# Editing a minibinder against a Chryseobacterium DUF1573 protein

The target, a DUF1573 domain-containing protein from Chryseobacterium: MKKLKITALLAVLAFSPFYANVFPSETNPVVKVIADAIKWKSESIDVGNIPQGKPKLIRFEFTNTSSKPIVIENVAPSCGCTTADYTKTPILPGKKGFVEASYNAASKGPFMKTVNVTTSESKTPKALSFKGVVA

The starting binder, 86 residues long: GEELIAQISKEKDYINVKIIAKKSKKYLEKIKKKLKKKFPNVEIYIDSYKDKNGKTHYILQFDLPAEEFPGLSKEDLKLLIEKVIQ

Here is the predicted structure of the unmutated complex.
Amino acid sequence: MKKLKITALLAVLAFSPFYANVFPSETNPVVKVIADAIKWKSESIDVGNIPQGKPKLIRFEFTNTSSKPIVIENVAPSCGCTTADYTKTPILPGKKGFVEASYNAASKGPFMKTVNVTTSESKTPKALSFKGVVA
Amino acid sequence: GEELIAQISKEKDYINVKIIAKKSKKYLEKIKKKLKKKFPNVEIYIDSYKDKNGKTHYILQFDLPAEEFPGLSKEDLKLLIEKVIQ
């Protein structure tokens, strides 16, 4: 069952020849996946329906599962509609840290935004997302 | 070349997929076009952010129903992206 669903997804994505731009001279990008030394409680939070104009706080918590201290070096929101706060001190092995987004909820309608986190453990950003609908 | 970084988050009711491009959104737009053709009801978001040095990065994200894709892994996502782009 699980392999059949994944196989169907692979087949659907690979079986799209009508818009397949066959340009063989392009350099293919390198695709990477991130191995995490930290464990996030959640990397995507659905806040549901929220009222327009009332800022929403979204808190992302993690545990340092590595054997060395971790420092949050940068948190970059994907839009000016979002500000972020985060643990400023080193997070020791086994201890918890946070990143907290404040979303201004100024525009009605569905949204999906990110805060992008760089730590001392990895220079590749970790994207944390939040979504919902401003009513 | 471009480097694409794939992330997957398995939440209770959905799977969130993110693809980050460090140089341009060229390949993200190609991925969005192919995904939208096959999954027209999936909302696909492309956004940007600036890193600590002021350099712009691009991020594509979308959600899949968790019941329809049990066991989807980071490695499966990497293979899917590789097939979509070449």

The site is mostly strand, with a few adjoining loop residues. It includes target residues S42 to D46, E73 to S78, P110 to N116 and T124 to K131, a largely polar surface with nonpolar spots such as A76, M112 and P125. The binder faces it with a four-stranded sheet. In the starting model, the binder's first few residues and its helices also touch the target's N-terminal stretch.

Every structure here, and every gain, loss or tie, is a computational estimate rather than a measurement. Each mutant adds one edit to the best design so far and is compared with it.

## Q7E

Binder Q7, in strand 1, hydrogen-bonds to the backbone of target P125 and A127. The edit swaps its amide for a carboxylate.

Predicted affinity decreases sharply, and the starting design stays. E7 holds no steady contact, and the binder shifts, losing contacts at its N-terminus. Glutamine can donate hydrogen bonds to backbone carbonyls and glutamate cannot, which probably explains the loss despite their similar shapes.

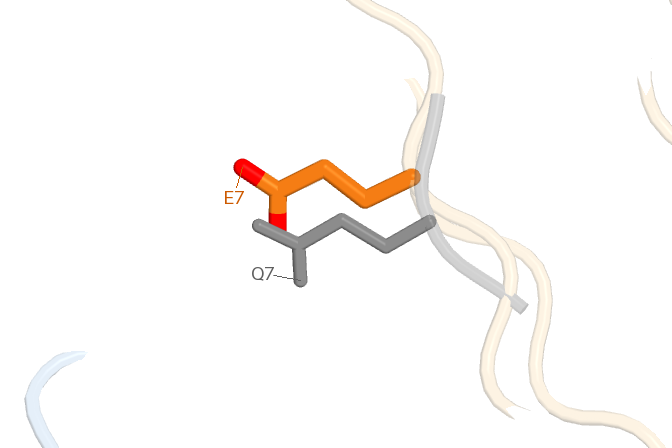
Q7E, with the old binder laid onto the new pose, the old side chain gray and the new one orange; target residues, blue in these close-ups, are too distant to be drawn here. Throughout, dashed lines are the polar contacts of just the one model drawn; a bond that most other predictions lack is treated as absent in the text.

## S9A

Binder S9, further along strand 1, rests against target E43. Alanine removes its hydroxyl.

The edit is predicted to improve binding and is carried forward. A9 still touches E43, while binder I59 gains contact with target T114 and binder K18 loses it with target S129. The hydroxyl had no hydrogen bond to the target, so a plain methyl may let the sheet settle more comfortably.

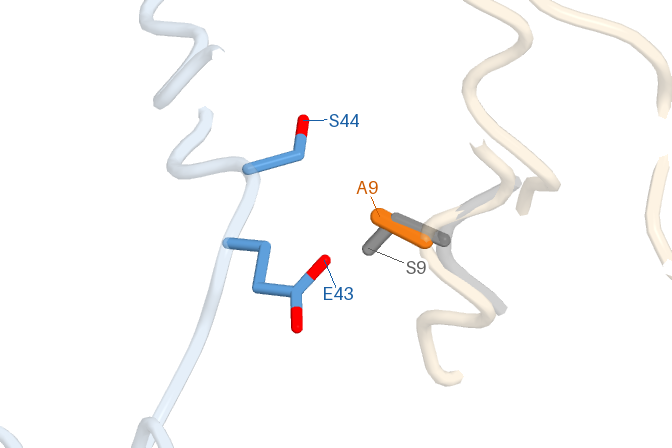
S9A beside target E43 and S44.

## D47V

In strand 3, binder D47 forms a salt bridge with target K113. Valine is uncharged and well suited to strands.

This change is computed to be unfavorable and is dropped. V47 leans on target S78, the salt bridge is gone and the pose moves. Binder Y45 reaches target F111, among other gains, but the new contacts apparently cannot replace the charge pair.

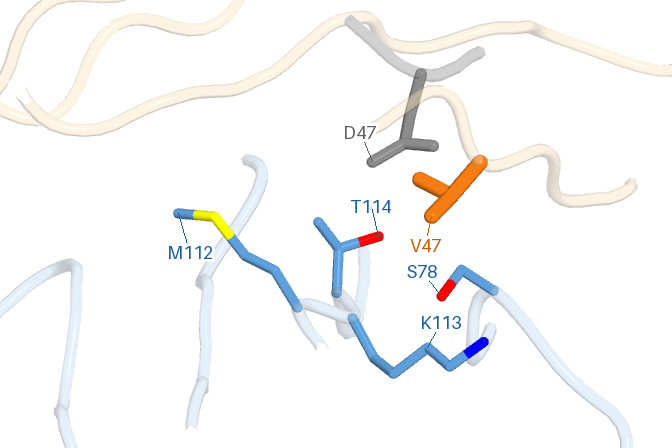
D47V with target S78, M112, K113 and T114.

## E2S

Binder E2, in the opening loop, lies against target P29 and makes a backbone hydrogen bond with target V30. Serine is shorter and neutral.

Predicted affinity is essentially unchanged, so the edit is not kept. S2 has no lasting contact, and as the pose shifts, binder E3 loses its salt bridge with target K32. Shedding these contacts at no clear cost suggests that they contribute little.

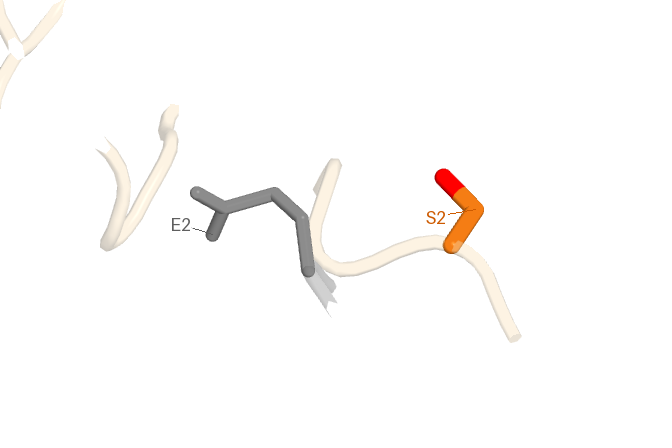
E2S, with the old binder laid onto the new pose and no target residue near enough to draw.

## E3Y

Next door, binder E3 touches target K32 and pairs with its charge. The mutant puts an aromatic ring there.

The effect is computed to be neutral, and E3 stays. Y3 hydrogen-bonds to target T124 instead, the pose changes, and the binder's backbone bonds to target V30 disappear. The new bond may offset the losses, or this end of the binder may simply matter little.

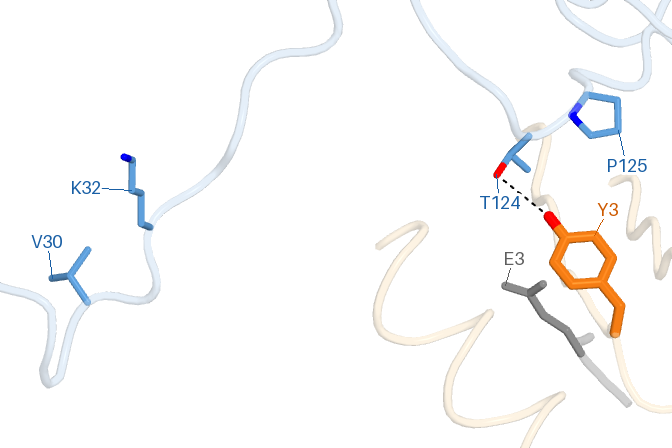
E3Y with target V30, K32, T124 and P125.

## K26L

Binder K26, on helix 1, makes a salt bridge with target E26 in the best design so far. Leucine removes the charge.

Binding is predicted to be about the same, and the edit is set aside. L26 finds no steady partner. Unlike the pair at binder D47, this one lies outside the sheet interface and seems dispensable.

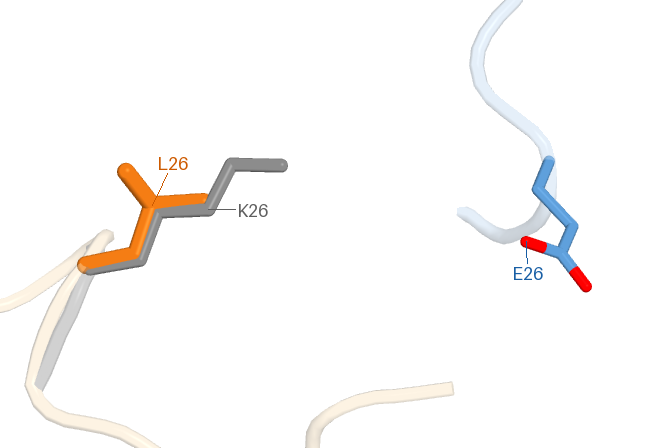
K26L near target E26.

## Y49F

The ring of binder Y49, in strand 3, sits against target A76, N116 and P125. Phenylalanine keeps the ring without the hydroxyl.

This edit is expected to enhance affinity, and it joins S9A in the best design so far. F49 touches the same residues, although binder K18 loses a hydrogen bond to the backbone of target A127. The hydroxyl was not bonded to the target, and a less polar ring plausibly suits the alanine and proline beside it.

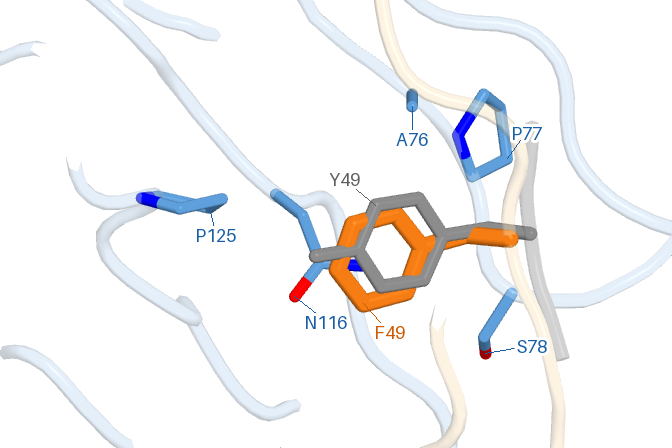
Y49F among target A76, P77, S78, N116 and P125.

## F49W

The next mutant enlarges binder F49, which covers target A76, N116 and P125, to tryptophan.

Predicted affinity holds level, so F49 remains. W49 meets the same partners, while some binder contacts with the target's N-terminal stretch fall away. The patch seems to have room for a larger ring but to offer nothing extra for it.

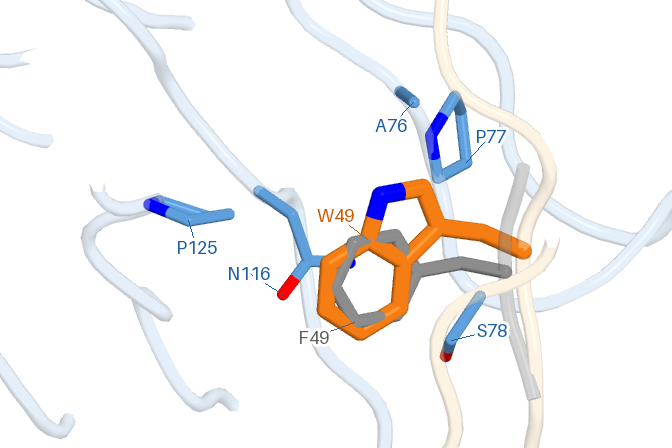
F49W with target A76, P77, S78, N116 and P125, the old binder laid onto the new pose.

## A6L

Binder A6, in strand 1, makes a backbone hydrogen bond with target K32. Leucine adds nonpolar bulk.

The substitution is computed to be favorable and is kept alongside S9A and Y49F. L6 itself has no steady target contact. The pose shifts, binder E2 and E3 lose contacts with the target's N-terminal stretch, and binder N16 gains a hydrogen bond to target S129. The benefit is probably indirect, perhaps a better-seated sheet, but the contacts do not settle it.

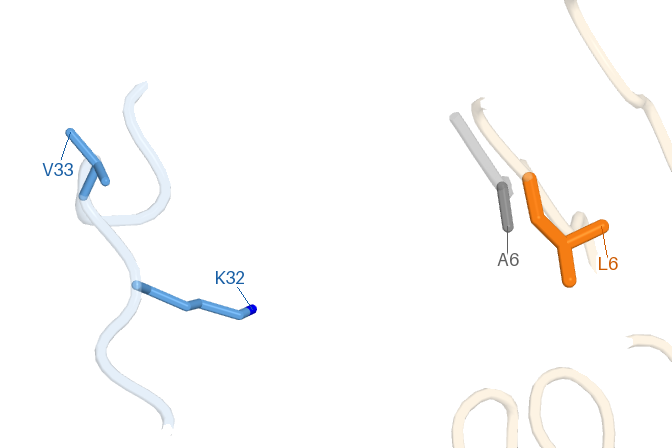
A6L with target K32 and V33.

## N16H

In strand 2, binder N16 touches target S44 and hydrogen-bonds to target S129. Histidine is also polar, but larger.

The edit is predicted to impair binding severely and is discarded. H16 keeps both interactions and also presses against target M112 and S129. Around it, binder A9, Y14 and D63 lose contact with target E43, D46 and M112, respectively, though binder K18 gains a salt bridge with E43. The ring may crowd its neighbors: a residue can gain contacts while the interface as a whole suffers.

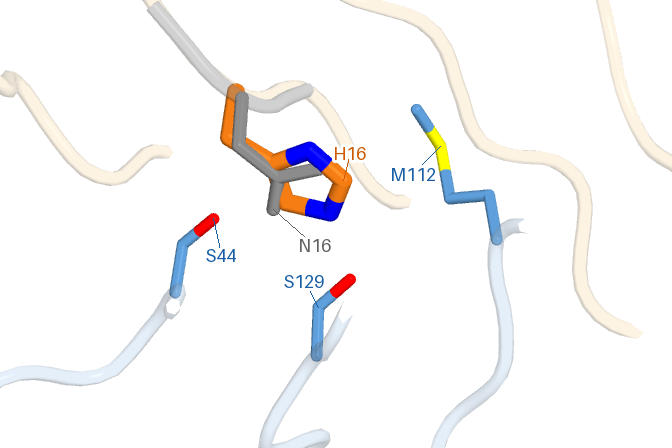
N16H with target S44, M112 and S129.

## Q7F

Binder Q7 now lies along target K126 as well as bonding to the backbone of P125 and A127. This mutant replaces it with phenylalanine.

Predicted affinity decreases steeply, and Q7 stays. The mutant cannot be placed on the target with confidence, so no new contacts can be assigned. Like glutamate, phenylalanine has no side-chain hydrogen-bond donor, which points again to the amide as the feature that matters.

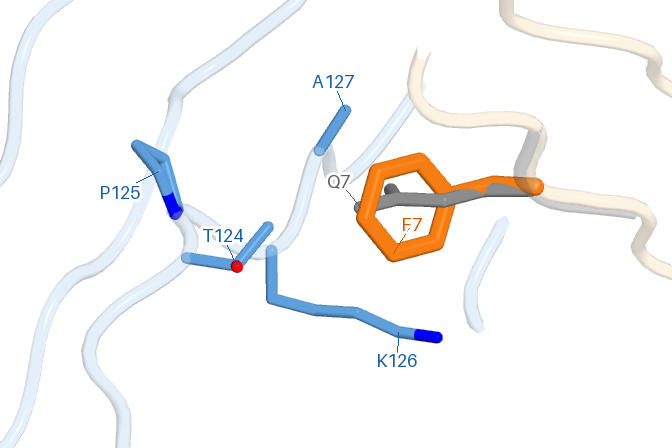
Q7F laid onto the earlier design's pose, with target T124, P125, K126 and A127.

## D51E

Binder D51, in strand 3, only grazes target N74. Glutamate extends the same charge by one carbon.

No real change in affinity is predicted, and the edit is left out. E51 brushes target N74 and P125, and binder K52 loses its salt bridge with target E73. Both positions appear to be on a forgiving edge of the site.

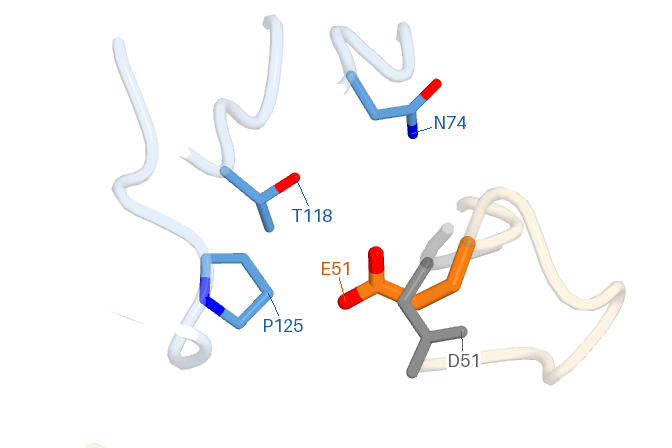
D51E near target N74, T118 and P125.

## A9Q

Binder A9 lies against target E43. Glutamine brings a much longer, polar side chain.

The change is expected to reduce affinity greatly, so alanine stays. Q9 still touches E43, but the binder moves: its K18 gains contacts with target S129, while its Q7 comes off target K126 and its I59 off target T114. With alanine ahead of serine and far ahead of glutamine, this position seems to need something small.

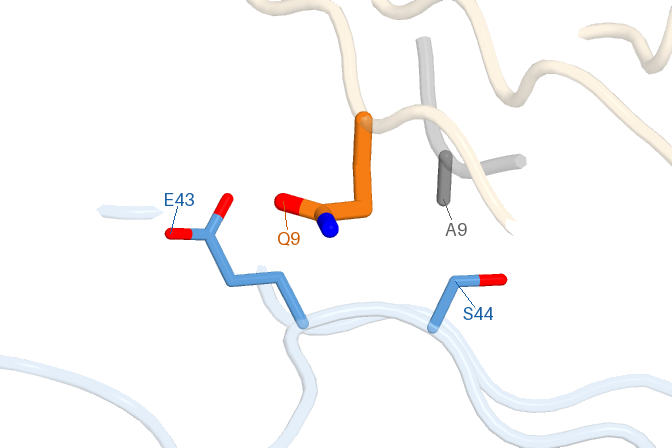
A9Q beside target E43 and S44.

## I8R

Binder I8, between Q7 and A9, makes only a glancing contact with target E43. Arginine introduces a long, positively charged side chain.

This mutant is computed to be highly unfavorable and is not retained. R8 forms no steady contact, even with E43. The pose shifts, binder I5 leaves target T124, and binder Q7 loses its hold on target P125 and K126. Isoleucine may help keep strand 1 in place, so a residue with little target contact can still matter.

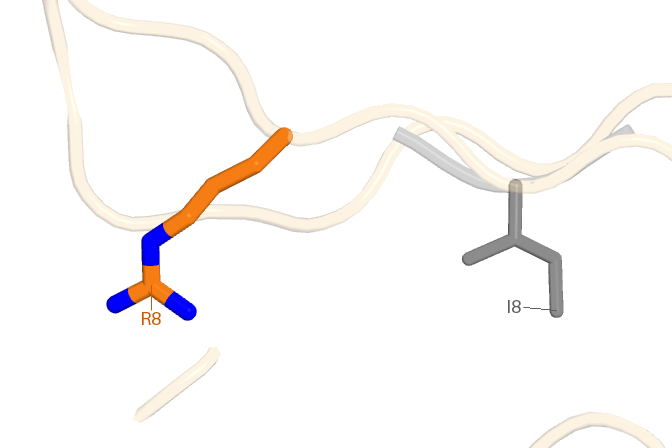
I8R, with the old binder laid onto the new pose and no target residue within drawing range.

## Q61F

In strand 4, binder Q61 rests on target M112 and hydrogen-bonds to its backbone and to target S129. Phenylalanine offers the methionine a nonpolar ring.

Predicted affinity decreases, and Q61 is retained. F61 spreads over target M112, K113 and T114 but cannot make glutamine's hydrogen bonds. Binder D47 also loses its salt bridge with K113. Broader packing and new hydrogen bonds from binder E11 and N16 apparently fail to cover these losses.

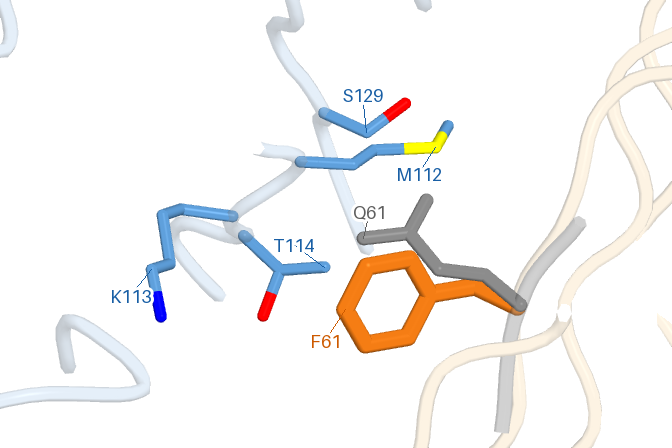
Q61F with target M112, K113, T114 and S129.

## E11L

Binder E11, in the loop after strand 1, hydrogen-bonds to target S42 and touches target S44. Leucine is similar in size but nonpolar.

The swap is predicted to impair binding and is dropped. L11 only skims the serines, and binder A9 loses contact with target E43. These hydroxyl-bearing target residues probably prefer a partner that can hydrogen-bond.

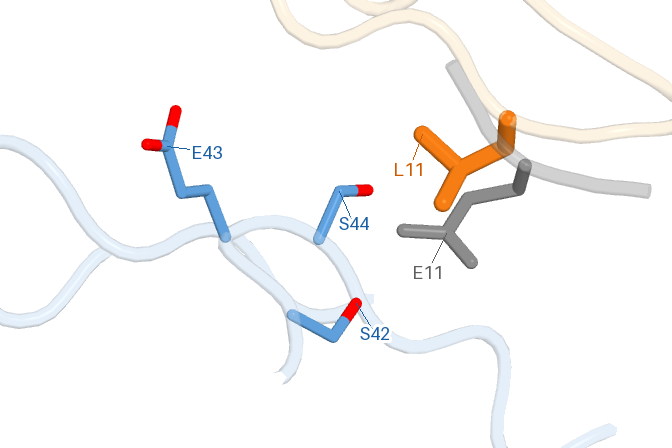
E11L with target S42, E43 and S44.

## L79Q

Binder L79, on helix 2, has no steady contact with the target. Glutamine makes the position polar.

The computed effect is negligible, and L79 stays. Q79 makes no lasting contact either, as might be expected away from the binding face.

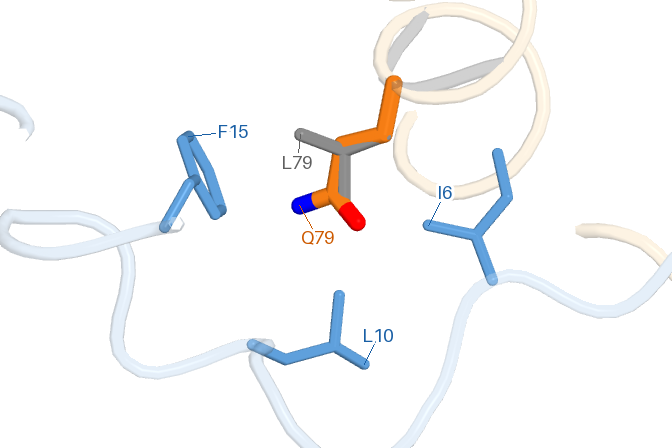
L79Q with target I6, L10 and F15, the old binder laid onto the new pose.

## The resulting design

The best design overall carries A6L, S9A and Y49F: GEELILQIAKEKDYINVKIIAKKSKKYLEKIKKKLKKKFPNVEIYIDSFKDKNGKTHYILQFDLPAEEFPGLSKEDLKLLIEKVIQ

It is predicted to bind far better than the starting design. Its interface is modelled with confidence and runs through the sheet and its loops, with none of the early contacts to the target's N-terminal stretch.

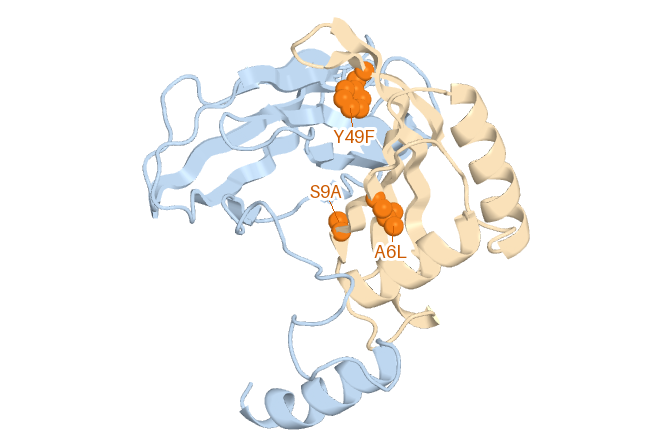
The final complex, with the target pale blue, the binder pale orange and the side chains that differ from the start as orange spheres.

## What this target wants from a binder

The predictions favor a sheet that meets the target's polar groups with matching side chains. On the binder, that means Q7 for the backbone of target P125 and A127, a compact N16 for target S129, and Q61 for target M112 and S129. It also means E11 for target S42 and the negative charge of D47 for target K113. Binder Y14, Y45, I59 and D63 contact the site too, but no edit tested them.

Nonpolar side chains are favored in particular places: alanine at binder position 9 against target E43, and phenylalanine or tryptophan at 49 over target A76, N116 and P125. Leucine at 6 and isoleucine at 8 seem to help indirectly.

The predictions argue against extra bulk at binder positions 9 and 16, losing the amide at 7, arginine at 8, and trading the polar interactions at 11, 47 or 61 for nonpolar contact. The edits at 2, 3, 26, 51 and 79 make little computed difference, and contacts with the target's N-terminal stretch appear not to be worth preserving.